# Mutating a minibinder against GTP cyclohydrolase 1 feedback regulatory protein

The target is a metazoan GTP cyclohydrolase 1 feedback regulatory protein, which helps control tetrahydrobiopterin synthesis. Its site spans a helix carrying asparagine, cysteine and tyrosine, an exposed strand edge, and neighboring loops.

Target sequence: MPYIIISVQIRTEHGPTFCGDKDSDVNLMCYLDAVKFQDVGQNFIEYRSPHPPRIIMDKLETVGYKVVSCAGCGQTVIWTLHKD

Starting binder, 87 residues: SNLAEMAKAKRERAKRVARRLLRDPNLSPKERAQLERILRLAEEGKAEAVPREGPDGPEYLLQGSDEDGNYVEVDVSKHRPAVEAEQ

In silico complex, binder last:
Amino acid sequence: MPYIIISVQIRTEHGPTFCGDKDSDVNLMCYLDAVKFQDVGQNFIEYRSPHPPRIIMDKLETVGYKVVSCAGCGQTVIWTLHKD
Amino acid sequence: SNLAEMAKAKRERAKRVARRLLRDPNLSPKERAQLERILRLAEEGKAEAVPREGPDGPEYLLQGSDEDGNYVEVDVSKHRPAVEAEQ
């Protein structure tokens, strides 16, 4: 299933937005202006884009994704998008 | 694919911009090291130039990472244009 998850810490107007996971399509991640990122103390790799989440969602909609859910947990906001 | 062609263009631009910025004689040692790291990543296809709106018009963020996710960025808005006043 072609899902992508994006997340931000709190409501940042300037990004960053975290996208996908280590298995994400590198060309899609490049389209989102995202590169691999592992923060200090983090034991996983994800992609990090400098864009705010609105721009990321606009780019994803252009290539056929739709937001199907949004959730907040602590300081994190998470969107799940799906492409048919 | 079109996405692959766009990715290639962003990587080639990262090399050009990093090389231009490295010609600035006023770079601090830290700034020079970051730009040299970006250039090495770009030569490996692991860095890209991200266009962004700057206060004086269009500019770039250079970003890259190695295979382990070790990230580096250079905000081009903090550097003067490649045209230097004393040259």

Initially, the binder's first helix lies against target Asn27, Cys30 and Tyr31, while its strands meet target Asp33 through Gln38, Arg48 and Pro50. All structures and binding changes here come from computation, not measurement. Each candidate is made from and compared with the template, the best design so far. Mutations always refer to the binder.

## D66W and E67Q

Together, D66W and E67Q are predicted to diminish binding. In the template, strand residue Asp66 grazes target Lys36, and loop residue Glu67 forms a salt bridge with it. The candidate has no reliable modelled placement. Removing negative charge beside the lysine may hurt, as may tryptophan's bulk.

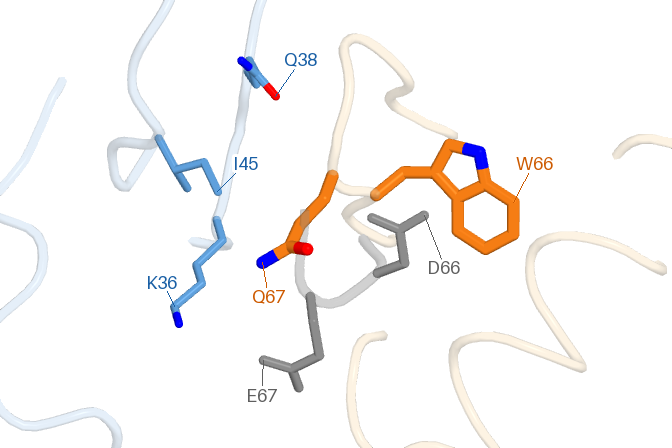
D66W and E67Q near target Lys36, Gln38 and Ile45, with old side chains in gray, new ones in orange and target residues in blue. Only one of the repeated predictions is pictured each time, with dashes for its possible hydrogen bonds; the text follows the consensus of the predictions, so the two can differ.

## E73K

The E73K candidate is expected to be a weaker binder. Glu73, on the third strand, only brushes target Arg48, but lysine would put a positive charge beside that arginine. Repulsion is plausible, though the candidate's position is too uncertain to show it.

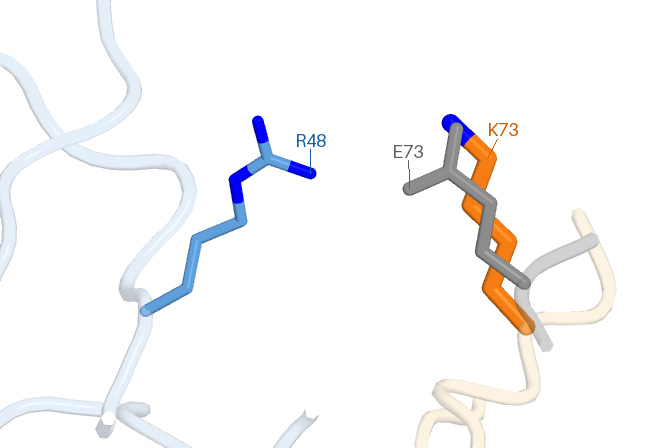
E73K beside target Arg48.

## K10E and Q63M

Combining K10E with Q63M is predicted to diminish binding sharply. On the first helix, Lys10 forms a salt bridge with target Asp33 and hydrogen-bonds to the Cys30 backbone. On the second strand, Gln63 hydrogen-bonds to the Asp33 backbone. No dependable complex emerges. Glutamate facing aspartate is a likely problem, but methionine's share is unknown.

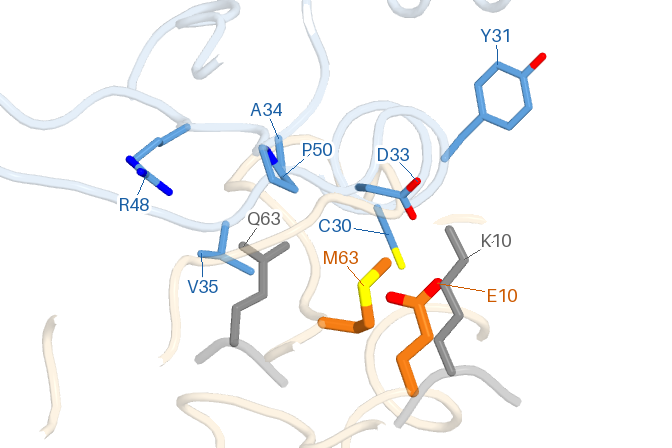
K10E and Q63M, overlaid on the template's pose, near target Cys30, Asp33 and Val35.

## M6F and Y71F

With M6F and Y71F, predicted binding is about unchanged, so the template stays. Helix residue Phe6 rests on target Tyr31 as methionine did. On the third strand, Phe71 loses tyrosine's hydrogen bond to target Arg48 but still lies against Val35, Phe37 and Arg48. This suggests that the ring matters more than its hydroxyl.

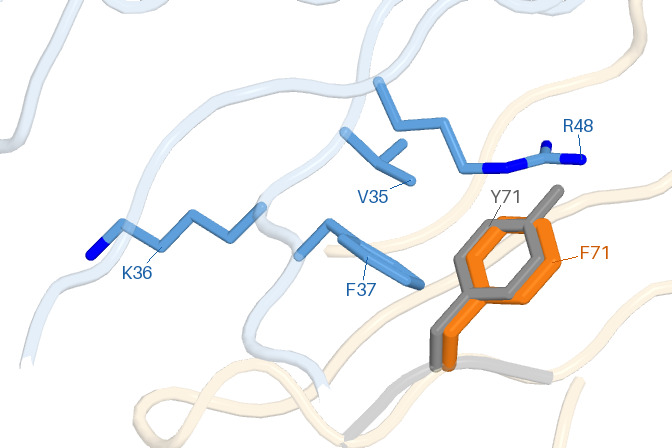
Y71F among target Val35, Phe37 and Arg48.

## K10E and Y71V

Pairing K10E with Y71V gives what is expected to be a much weaker binder, with no trustworthy placement. Charge reversal again removes the partner of target Asp33, while valine is probably too short to cover target Val35, Phe37 and Arg48. Either change could account for the loss.

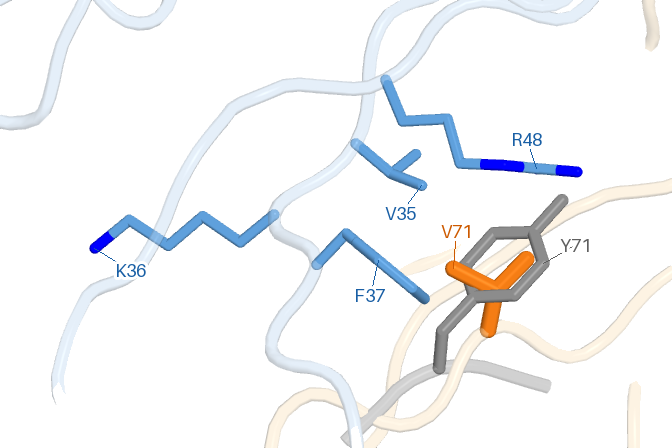
Y71V near target Val35, Phe37 and Arg48.

## L3V

L3V leaves predicted binding essentially level and is not kept. Near the start of the first helix, valine retains leucine's contacts with target Asn27 and Tyr31 and adds Val63. Binder Arg11 gains a hydrogen bond to target Asn27, but binder Tyr71 loses touch with Arg48. Gains and losses may cancel.

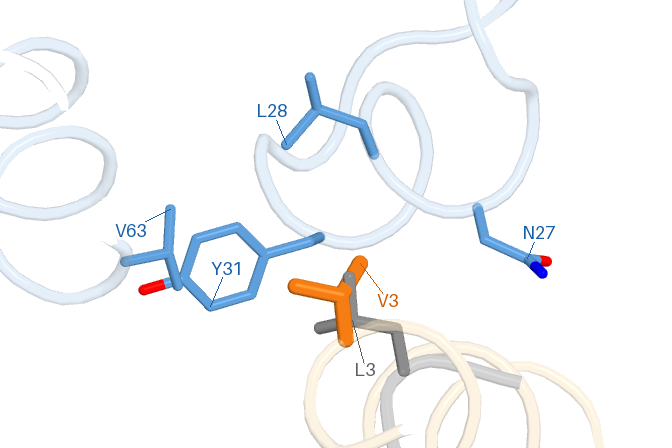
L3V beside target Asn27, Leu28, Tyr31 and Val63.

## K46L and Q63R

A candidate carrying K46L and Q63R is expected to bind more weakly. Loop residue Lys46 has no lasting target contact, whereas Gln63 sits against target Val35. Arginine may be a poor fit between that valine and target Arg48, but the new arrangement is unresolved and neither mutation is isolated.

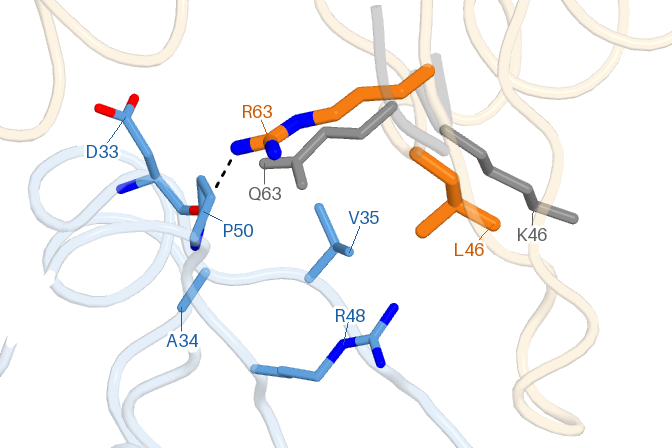
Q63R and K46L, with target Asp33, Val35, Arg48 and Pro50.

## P51V

P51V is predicted to boost binding and becomes the template. Pro51, on the first strand, has no persistent target contact, and valine only skims target His51, so contacts explain little. Valine suits strands and restores the backbone NH that proline lacks, which may steady the binder's sheet.

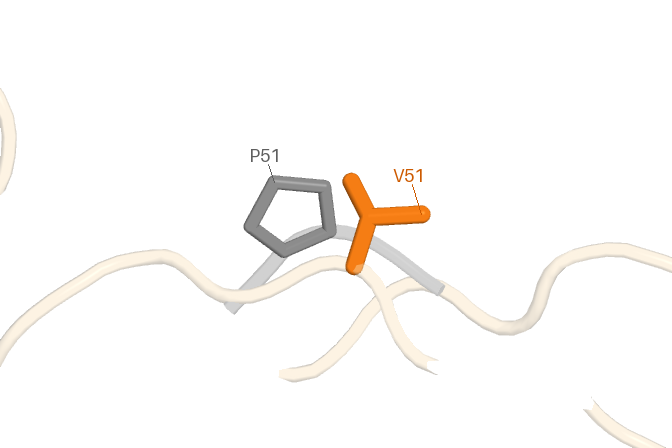
P51V, with no target residue close enough to draw.

## L3Y, A4I and P81A

The combination of L3Y, A4I and P81A is predicted to diminish binding. Leu3 now rests on target Leu28 and Tyr31, and tyrosine extends this to Asn27 and Val63. Ile4 presses on target Asn27, which alanine only grazed. Position 81, in the third helix, stays clear of the target. The added contacts do not explain the loss.

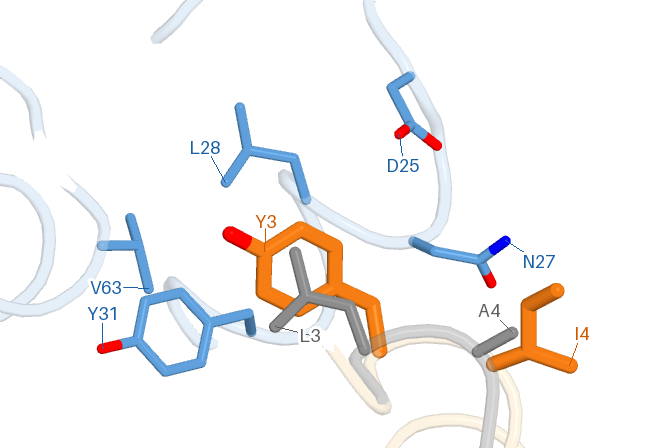
L3Y and A4I near target Asn27, Leu28, Tyr31 and Val63.

## L3Y and Y71S

With L3Y and Y71S, the design is expected to be a far weaker binder. It cannot be placed reliably. Serine removes the ring covering target Val35, Phe37 and Arg48. That is the likelier cause, since the previous candidate still docked with Tyr3.

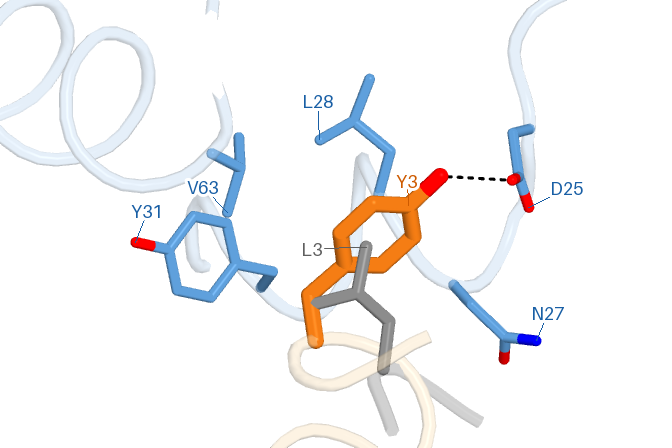
L3Y near target Asp25, Asn27, Leu28, Tyr31 and Val63.

## Y71R

On its own, Y71R is predicted to diminish binding greatly. No convincing complex forms in the model. Arginine replaces an aromatic face with a flexible, positive side chain beside target Arg48. Given the phenylalanine, valine and serine candidates, this patch appears to need a ring.

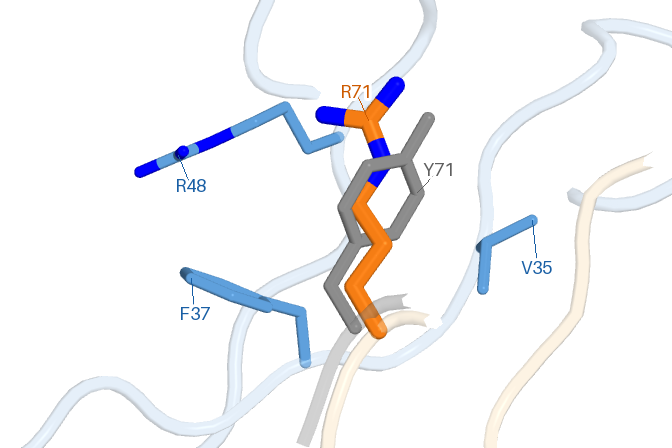
Y71R beside target Val35, Phe37 and Arg48.

## L3Y, E48V and E67D

Together, L3Y, E48V and E67D are predicted to boost binding, and all enter the template. Tyr3 hydrogen-bonds to target Asp25 and lies against Asn27, Leu28, Tyr31 and Val63. On the first strand, Val48 contacts target Asp33, removing glutamate's like-charge pairing there. Asp67 brushes target Lys36 and Ile45, as Glu67 did in the preceding template. Broader packing and reduced repulsion could both contribute, despite binder Lys10 losing its hydrogen bond to target Cys30.

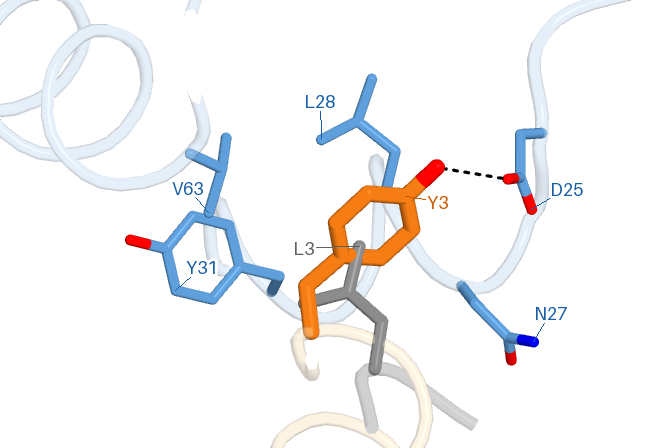
L3Y among target Asp25, Asn27, Leu28, Tyr31 and Val63.

## L61A

L61A yields what is expected to be a much weaker binder. Leu61, on the second strand, rests on target Pro50, which alanine cannot reach. Binder Glu73 also loses the salt bridge it now makes with target Arg48. The leucine may therefore help seat the surrounding sheet.

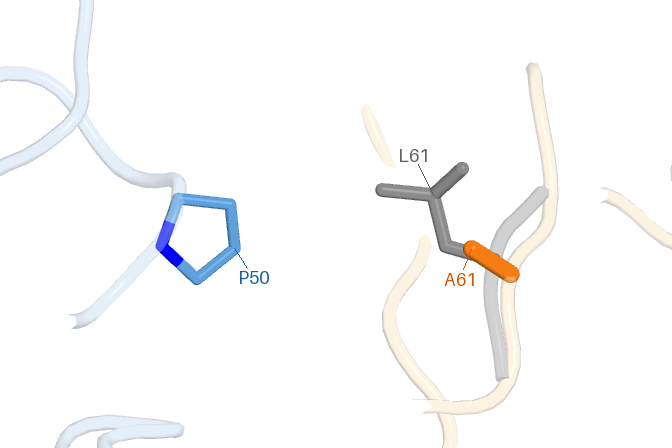
L61A opposite target Pro50.

## Y3L, E44K and D67E

Introducing Y3L, E44K and D67E is predicted to diminish binding. Leucine keeps target Leu28 and Tyr31 but gives up Asp25, Asn27 and Val63. Position 44, in the second helix, remains off the interface, and the light contacts at 67 persist. Losing tyrosine's reach is the most visible explanation, though it is not isolated.

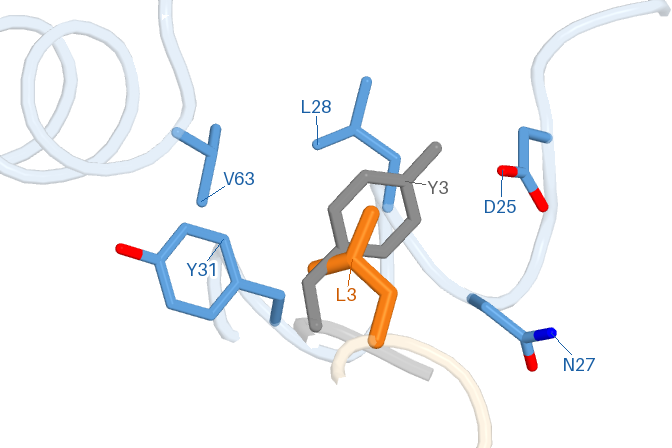
Y3L near target Asp25, Asn27, Leu28, Tyr31 and Val63.

## Q63K and D67E

The candidate with Q63K and D67E is expected to be a weaker binder. Lys63 trades glutamine's hydrogen bond to the target Asp33 backbone for one to the Arg48 backbone, keeping Pro50 but leaving Val35. Glu67 gains a salt bridge with target Lys36, while binder Glu73 loses its bridge to Arg48. Positive charge at 63 may disturb this region.

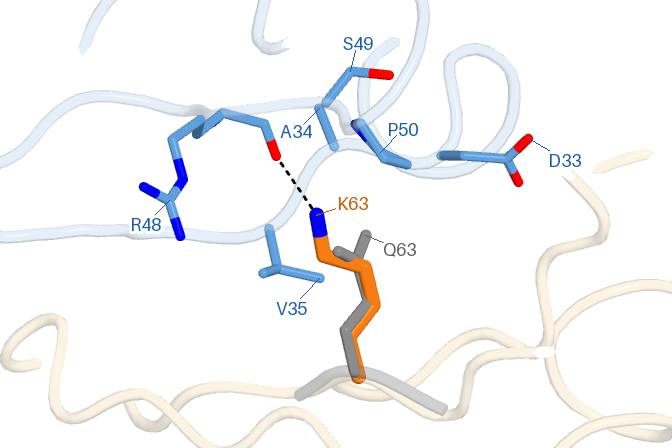
Q63K among target Asp33, Val35, Arg48 and Pro50.

## D24E and Q63L

D24E with Q63L is predicted to boost binding, and both are carried forward. Loop position 24 makes no sustained target contact with either side chain. Leu63 gives up the hydrogen bond to target Asp33 while staying against Val35 and Pro50. A hydrophobic residue plausibly suits these nonpolar neighbors, although D24E could contribute indirectly.

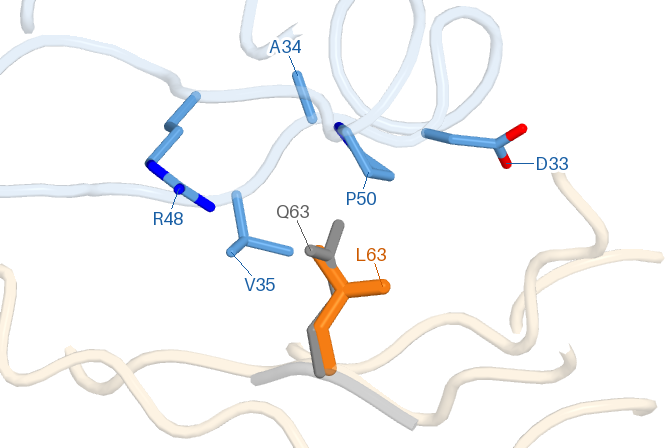
Q63L beside target Val35 and Pro50.

## L63R

By itself, L63R is predicted to diminish binding. Arginine hydrogen-bonds to the backbones of target Asp33 and Arg48, but leaves Val35 and brings its charge near Arg48. Binder Leu61 loses target Pro50, and binder Tyr71 loses Arg48. The new hydrogen bonds apparently cannot repay the lost packing and charge repulsion.

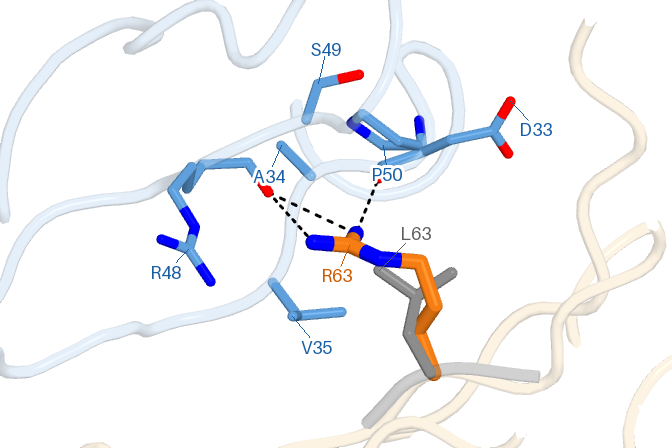
L63R among target Asp33, Val35, Arg48 and Pro50.

## A4I and K46L

With A4I and K46L, the design is expected to be a weaker binder. Ile4 only grazes target Asn27, where alanine sat snugly. Leu46 exchanges lysine's slight contact with target Val35 for packing against Val26 and Lys36. Meanwhile, binder Val50 and Leu61 lose target Pro50, and binder Ser65 loses Val35, suggesting a shift that unseats the sheet.

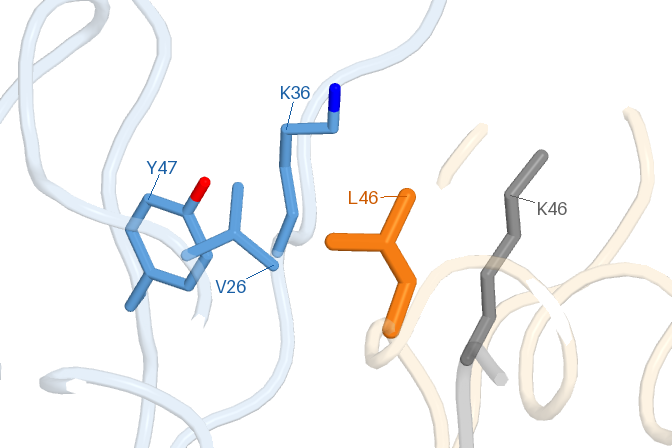
K46L near target Val26, Lys36 and Tyr47.

## The final design

The best design is the template reached with D24E and Q63L, which also carries L3Y, E48V, P51V and E67D. It is expected to be a far stronger binder than the start, and its interface is modelled with confidence.

Final sequence: SNYAEMAKAKRERAKRVARRLLREPNLSPKERAQLERILRLAEEGKAVAVVREGPDGPEYLLLGSDDDGNYVEVDVSKHRPAVEAEQ

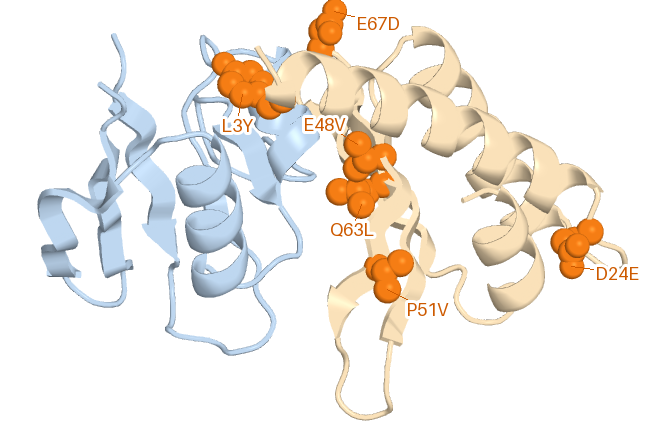
The final complex, with the target in pale blue, the binder in pale orange and side chains that differ from the start as orange spheres.

## What this target wants from a binder

On the binder's sheet, the predictions favor an aromatic ring at 71 over target Val35, Phe37 and Arg48, leucine at 61 against Pro50, and leucine at 63 against Val35 and Pro50. They also favor valine at 51, perhaps for structural reasons, and an acid at 73 facing target Arg48. Binder Ser65 and Gly69 hydrogen-bond to the target backbone at Lys36 and Gln38, though neither was varied.

On the first helix, the predictions lean toward tyrosine at 3, reaching target Asp25 and Tyr31, and small alanine at 4. Target Asp33 appears best matched by lysine at 10 and neutral valine at 48. These preferences rest on combined mutations and are less certain.

The clearest things to avoid are shortening Leu61, losing the ring at 71, and placing positive charge at 63, 71 or 73 near target Arg48. Extra hydrogen bonds or contacts do not reliably improve predicted binding, especially when existing packing is lost.